The binder covers a surface formed by helices and a neighbouring stretch of strand on its target, an ABM domain-containing protein from Bacillaceae. It is a nanobody, with three binding loops (CDR1, CDR2 and CDR3) on a supporting framework. All structures and binding effects here are predicted rather than measured.

Target sequence: MFVNQVIFEGAVDAQDKIINKVKHTMEELTDVAGLHSAECWNKDTKKSDTVAYAIVTKWDQKADFVAWISRESHVAEHRAMRKEKKDKDQAPVMTKTLLQYEEASFA

Starting nanobody: EVQLVESGGGLVQPGGSLTLSCAASGFIDDSTILAWYRQAPGKKRELVAFIFSNGNTYYMDSVKGRFTISRDNAKNSVYLQMNSLRAEDTAVYYCAAINDRTYPFSWGQGTLVTVSS

Predicted complex (target, then binder):
Amino acid sequence: MFVNQVIFEGAVDAQDKIINKVKHTMEELTDVAGLHSAECWNKDTKKSDTVAYAIVTKWDQKADFVAWISRESHVAEHRAMRKEKKDKDQAPVMTKTLLQYEEASFA
Amino acid sequence: EVQLVESGGGLVQPGGSLTLSCAASGFIDDSTILAWYRQAPGKKRELVAFIFSNGNTYYMDSVKGRFTISRDNAKNSVYLQMNSLRAEDTAVYYCAAINDRTYPFSWGQGTLVTVSS
Repeated sequence: MFVNQVIFEGAVDAQDKIINKVKHTMEELTDVAGLHSAECWNKDTKKSDTVAYAIVTKWDQKADFVAWISRESHVAEHRAMRKEKKDKDQAPVMTKTLLQYEEASFA
Repeated sequence: EVQLVESGGGLVQPGGSLTLSCAASGFIDDSTILAWYRQAPGKKRELVAFIFSNGNTYYMDSVKGRFTISRDNAKNSVYLQMNSLRAEDTAVYYCAAINDRTYPFSWGQGTLVTVSS
């Protein structure tokens, strides 16, 4: 089992963009080969001026996750090229944190 | 960053074989995944195969049994052995490096493979 957690975080005035990114990501996680489960969580940031959402995905094997993210990266590459023309002078609207886990085993 | 240079593309007849090579330079560690993609005219770039540093592999269904990906960690090189080539395998083939913490890929410039009589 392999687990990927992605956290999208930003200022509350970017909330619509963050929620839209989270919704689209959850939609792309439909009928994916090797995907065991996908969960979306509202992260407590402890700050009233920030929002954060976590998407936690569990996979049969790391290779299944890499195959999925590699297709996503093609789409993101094309979107980044269009966004780069628009946002080349601006700080990112949201940040991503990636955390990855292997199944733990204790004797 | 990782720099990638592909070679080995060319013209080949249907049923023929071809080996693509990719030399990677820059920072490569045990978390780096090396991959081959292809882009046929008028189509989106698609994943063909990838290989982990430990030798584990993944193939798209249409190339399973015909293509073999391999890597030489001492040379920082990845190879794609293509057998039983078909006209639909005609594409520009790209080498890519994937790091779990970096989004997006590093890409090579591509090498053209043409399968025709």

Numbering runs sequentially along each chain and follows no antibody scheme. At the start, binder I33, L47, F50, F52 and Y58 gather around the helix carrying target K62, A63, V66 and A67, while CDR3 contributes D100 and Y103. Each mutant is compared with the parent sequence, the best design so far, and its replacements are kept only if it does better.

## Mutant 1: position 52

Problem: How does replacing F with V at position 52 alter the interaction with the target?

Solution: The predicted interaction is diminished. In CDR2, F52 rests against target K62, A63 and V66. Valine probably cannot cover as much of this helix as the ring does, though the mutant cannot be placed reliably.

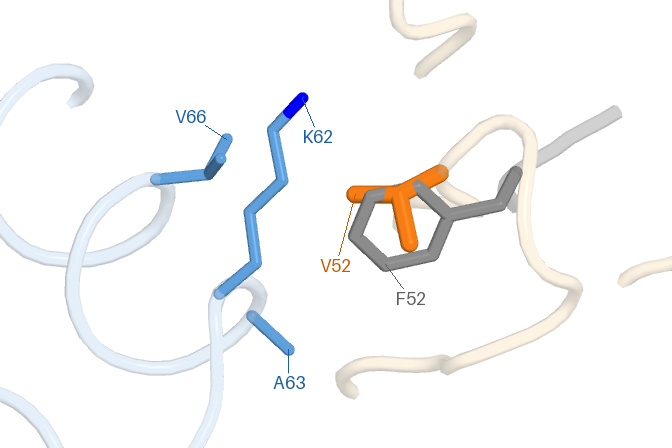
F to V at position 52, with the old side chain gray, the new one orange and target K62, A63 and V66 blue. Only one of the repeated predictions is pictured each time, with dashes for its possible hydrogen bonds; only those that persist from model to model count as bonds in the text.

## Mutant 2: positions 100 and 103

Problem: What impact do D to Y at position 100 and Y to D at position 103 have on the bound state?

Solution: The modelled bound state is stabilised, and both CDR3 replacements enter the parent sequence. Binder D100 forms a salt bridge with target K62. Tyrosine instead hydrogen-bonds to that lysine, lies against target K62, V66 and Q100, and makes a backbone hydrogen bond with Q100.

Binder Y103 touches target I69 and L98, whereas aspartate gains a salt bridge with target K96, a hydrogen bond with H74 and a backbone hydrogen bond with H78. Framework Y37 also gains contact with target V75. Both new side chains seem well suited, but their contributions cannot be separated here.

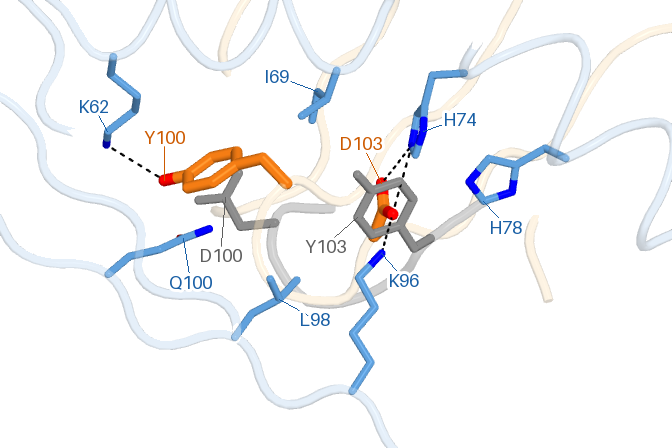
D to Y at position 100 and Y to D at position 103, with target K62, H74, H78, K96 and Q100.

## Mutant 3: positions 98 and 100

Problem: Would a mutant with I to F at position 98 and Y to Q at position 100 bind less well than the parent sequence?

Solution: Yes, it is predicted to bind far less well. In CDR3, I98 only grazes target I69 and S70, while Y100 is closely engaged. No dependable binding arrangement emerges. Crowding by phenylalanine, loss of the tyrosine ring, or both could be responsible.

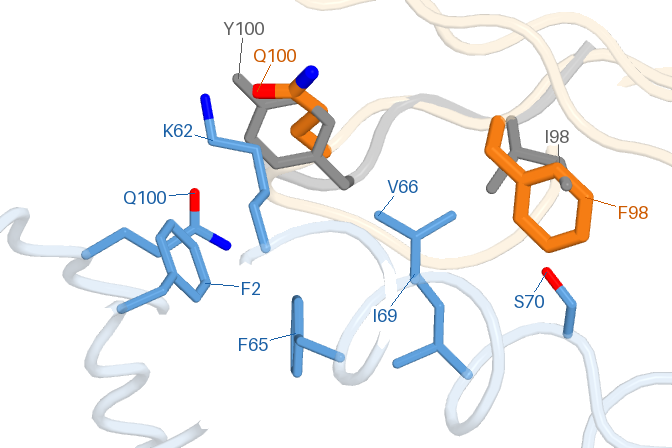
I to F at position 98 and Y to Q at position 100, overlaid on the parent's pose near target K62, V66, I69 and S70.

## Mutant 4: position 100

Problem: How does Y to V at position 100 alter the interaction?

Solution: The computed interaction is diminished. Valine's contacts are uncertain, but it is short and has no hydroxyl. This lone replacement suggests that tyrosine's reach across target K62, V66 and Q100, or its hydrogen bonding, matters.

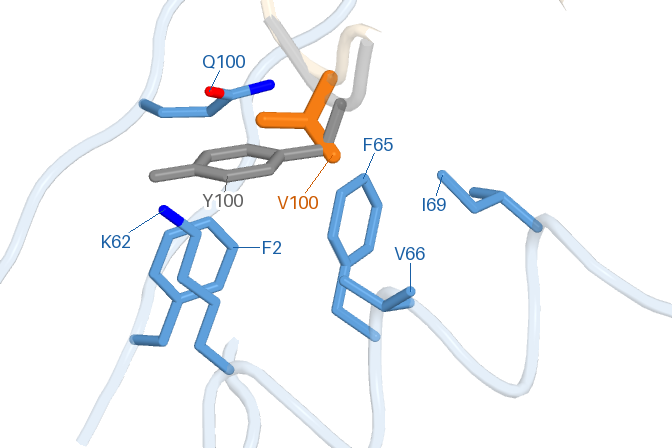
Y to V at position 100, with target K62, V66 and Q100.

## Mutant 5: positions 50 and 102

Problem: How do F to V at position 50 and T to W at position 102 affect the bound state?

Solution: It is predicted to be greatly destabilised. F50 in CDR2 covers target A63, V66 and A67, while T102 in CDR3 just brushes target L98. The mutant's placement is unresolved. Valine may leave the hydrophobic patch poorly covered, and tryptophan may be too bulky.

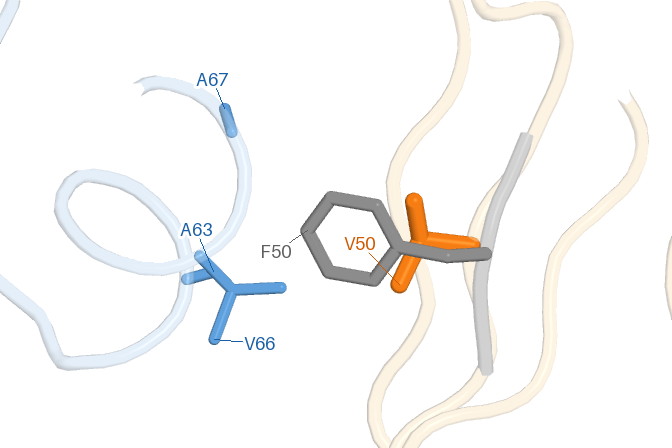
F to V at position 50, overlaid on the parent's pose beside target A63, V66 and A67.

## Mutant 6: position 105

Problem: Would F to Y at position 105 make the nanobody bind less well?

Solution: No, it is expected to bind about as well, so F105 stays. Either ring at this CDR3 position meets target H74, V75 and H78. Tyrosine adds hydrogen bonds to target H74 and the backbone of I69, which may only repay the cost of taking its hydroxyl out of water.

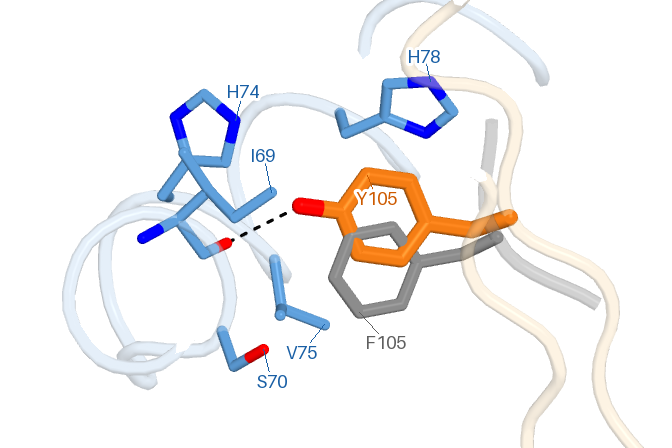
F to Y at position 105, with target I69, H74, V75 and H78.

## Mutant 7: positions 100 and 101

Problem: How do Y to K at position 100 and R to K at position 101 alter the interaction?

Solution: The predicted interaction is sharply diminished. Binder R101 already puts a positive charge near target K62. The replacements keep that charge and add another in place of the tyrosine ring. Repulsion and lost packing are plausible causes, although no trustworthy structure confirms them.

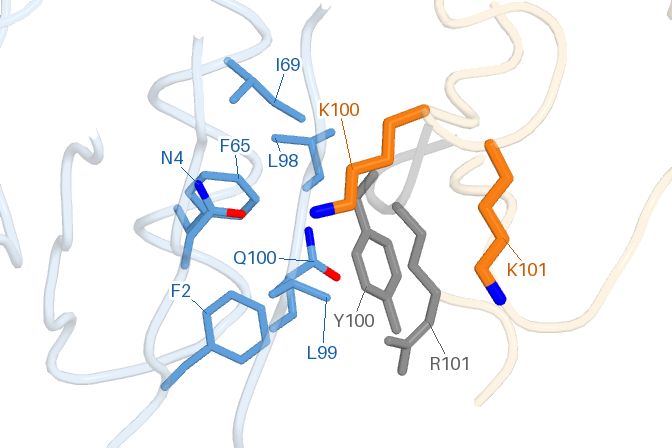
Y to K at position 100 and R to K at position 101, overlaid on the parent's pose near target F2, F65, L98 and Q100.

## Mutant 8: positions 50 and 52

Problem: What impact do F to V at position 50 and F to Q at position 52 have on the bound state?

Solution: The modelled bound state is destabilised. Together these CDR2 rings cover target K62, A63, V66 and A67. A small side chain and a polar one probably match this largely nonpolar surface less well, but their contacts cannot be assigned.

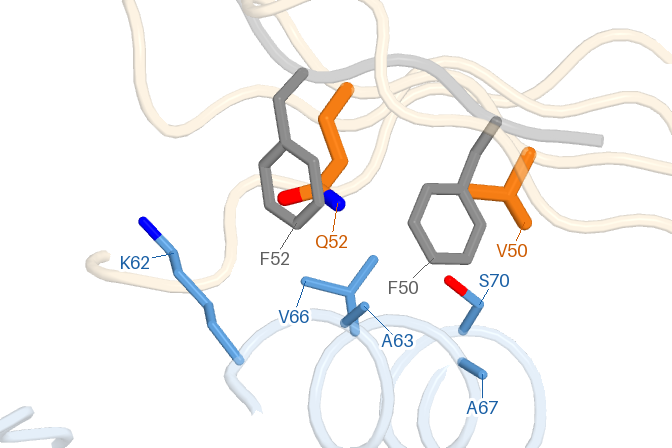
F to V at position 50 and F to Q at position 52, with target K62, A63, V66 and A67.

## Mutant 9: position 105

Problem: Would a mutant with F to L at position 105 bind less well than the parent sequence?

Solution: No, predicted binding is about the same, and the parent sequence stands. Leucine gives up the ring's contacts with target H74 and H78, keeps V75 and gains a backbone hydrogen bond with R82. Covering target V75 apparently needs no aromatic ring.

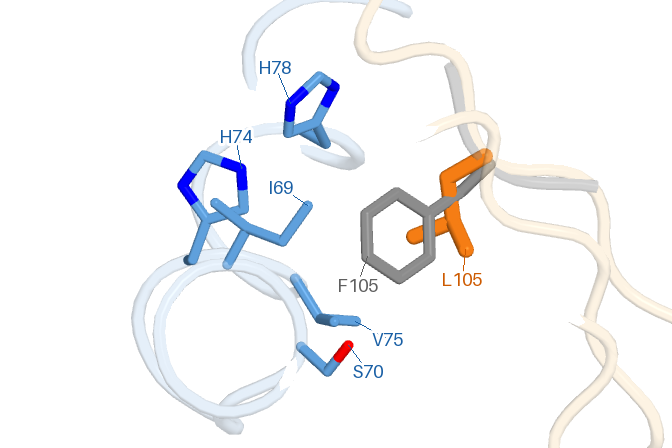
F to L at position 105, with target H74, V75 and H78.

## Mutant 10: position 58

Problem: How does Y to I at position 58 alter the interaction?

Solution: The computed interaction is greatly diminished. Y58 in CDR2 leans on target A67, and the mutant has no clear docking position. A flat ring may fit over alanine better than branched isoleucine does, but this modest contact hardly explains so large a loss.

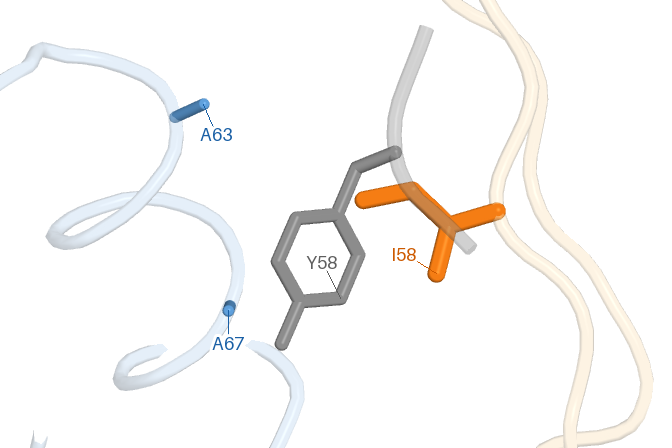
Y to I at position 58, with target A63 and A67.

## Mutant 11: positions 100 and 103

Problem: How do Y to W at position 100 and D to I at position 103 affect the bound state?

Solution: It is predicted to be destabilised. Tryptophan still meets target K62 and Q100 and reaches F2, but loses V66 and the hydrogen bond to K62. Isoleucine touches target I69 and L98 in place of aspartate's polar links to H74, H78 and K96. The new hydrophobic contacts seem not to cover these losses.

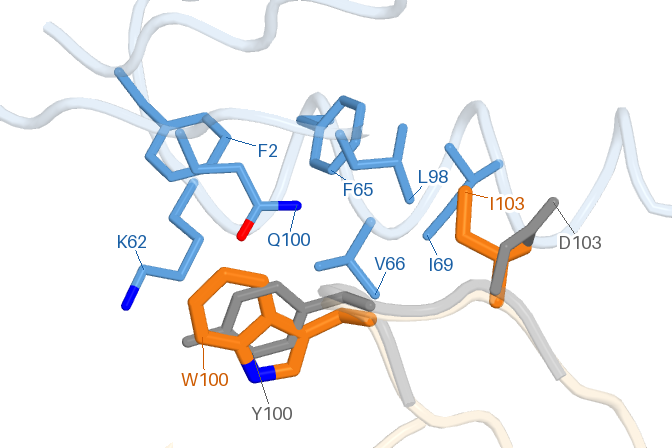
Y to W at position 100 and D to I at position 103, with target F2, K62, I69, L98 and Q100.

## Mutant 12: position 50

Problem: Would F to Y at position 50 make the nanobody bind less well?

Solution: Yes, it is expected to bind far less well. The replacement only adds a hydroxyl to the ring facing target A63, V66 and A67. Those nonpolar side chains may leave it neither room nor a bonding partner, though the mutant's geometry is too uncertain to tell.

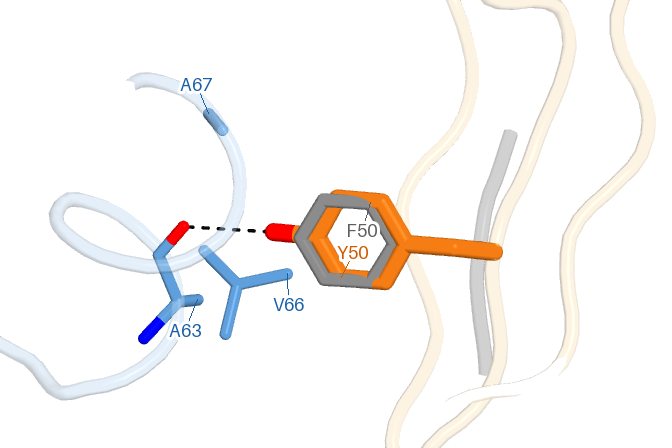
F to Y at position 50, with target A63, V66 and A67.

## Mutant 13: positions 33 and 53

Problem: How do I to V at position 33 and S to R at position 53 alter the interaction?

Solution: The predicted interaction is enhanced, and both replacements are carried forward. In CDR1, valine touches target V66 as isoleucine does. At position 53 in CDR2, neither serine nor arginine makes lasting contact with the target. The contacts do not explain the gain or show which replacement supplies it.

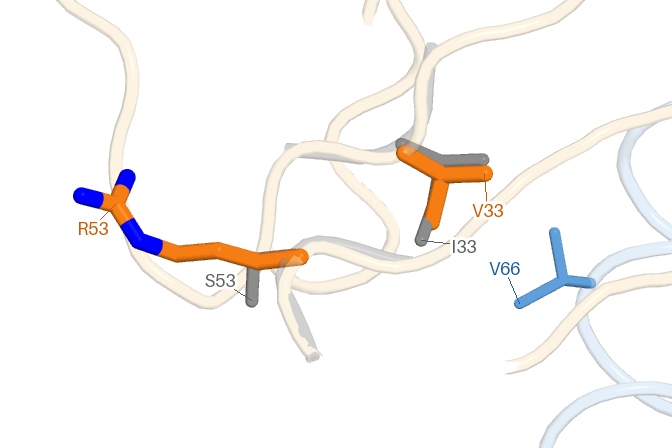
I to V at position 33 and S to R at position 53, with target V66.

## Mutant 14: position 104

Problem: What impact does P to I at position 104 have on the bound state?

Solution: The modelled bound state is stabilised, and I104 joins the parent sequence. Neither residue consistently touches the target, but neighbouring binder D103 now nestles against target H78. Removing proline's backbone constraint may let CDR3 settle more closely.

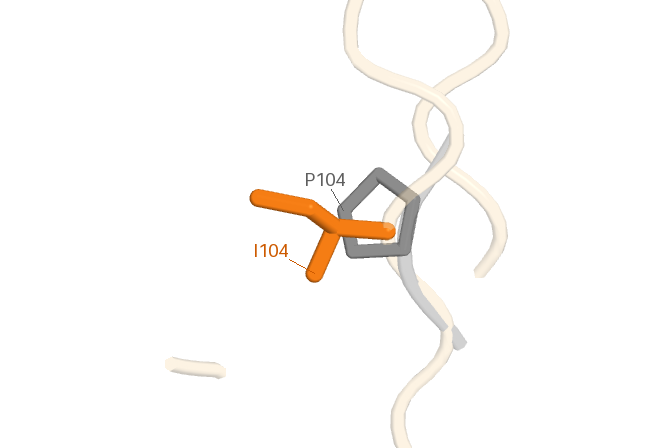
P to I at position 104, with no target residue near enough to draw.

## Mutant 15: positions 103 and 105

Problem: Would a mutant with D to Y at position 103 and F to Y at position 105 bind less well than the parent sequence?

Solution: Yes, predicted binding is weaker. Binder Y103 spreads over target F65, I69, H74, H78 and L98, but lacks aspartate's hydrogen bonds to the histidines and its salt bridge with K96. Binder Y105 keeps target V75 and trades packing against the histidines for hydrogen bonds to H74 and the I69 backbone.

Elsewhere, binder Y37 shifts from target V75 to S70, binder R45 replaces K44 against target E72, and binder R101 nears the like-charged target K62. Since Y105 alone makes little difference in an earlier parent sequence, losing aspartate is the likelier cause.

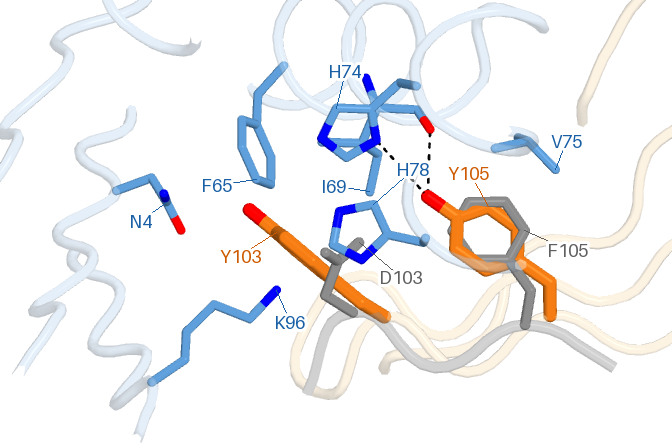
D to Y at position 103 and F to Y at position 105, with target F65, I69, H74, V75, H78 and K96.

## Mutant 16: position 103

Problem: How does D to S at position 103 alter the interaction?

Solution: The computed interaction is diminished. Serine keeps only the backbone hydrogen bond with target H78, losing aspartate's other contacts with H74, H78, K96 and L98. Binder F105 also parts from target H74, while binder Y37 gains target S70. Being small and polar seems insufficient here without the carboxylate.

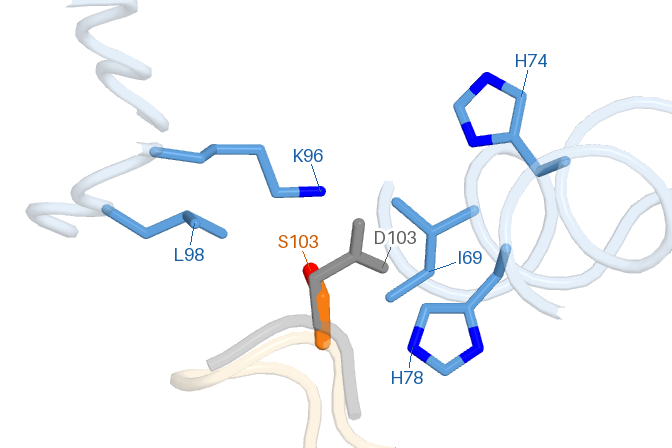
D to S at position 103, with target H74, H78, K96 and L98.

## The resulting design

Mutant 14 is the best overall, with far better predicted binding than the start and a moderately confident interface. It carries I to V at position 33, S to R at 53, D to Y at 100, Y to D at 103 and P to I at 104.

Final nanobody: EVQLVESGGGLVQPGGSLTLSCAASGFIDDSTVLAWYRQAPGKKRELVAFIFRNGNTYYMDSVKGRFTISRDNAKNSVYLQMNSLRAEDTAVYYCAAINYRTDIFSWGQGTLVTVSS

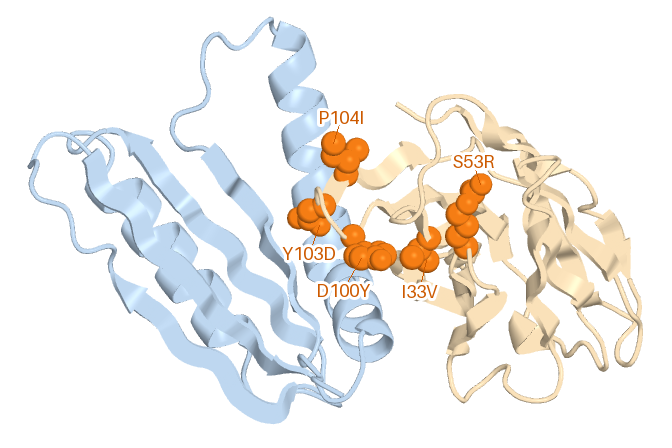
The final complex, with the target pale blue, the binder pale orange and side chains that differ from the start as orange spheres.

## What does this target want from a binder?

The predictions favor aromatic cover over target K62, A63, V66 and A67, supplied by binder F50, F52, Y58 and Y100. They also favor aspartate at binder position 103, among target H74, H78 and K96. Binder position 105 accepts F, Y or L against target V75. I104 is favored, as are V33 and R53 together, for less certain reasons.

The framework contributes too, although no mutant tests it. Binder Y37 and W107 meet target V75, binder Y37 and L47 meet target S70, and binder K44 forms a salt bridge with target E72.

The predictions argue against shrinking the CDR2 rings, adding a hydroxyl at position 50, or trading D103 for serine. Valine at position 100 is also disfavored, as are the paired replacements that put Q, K or W there or a hydrophobic side chain at position 103.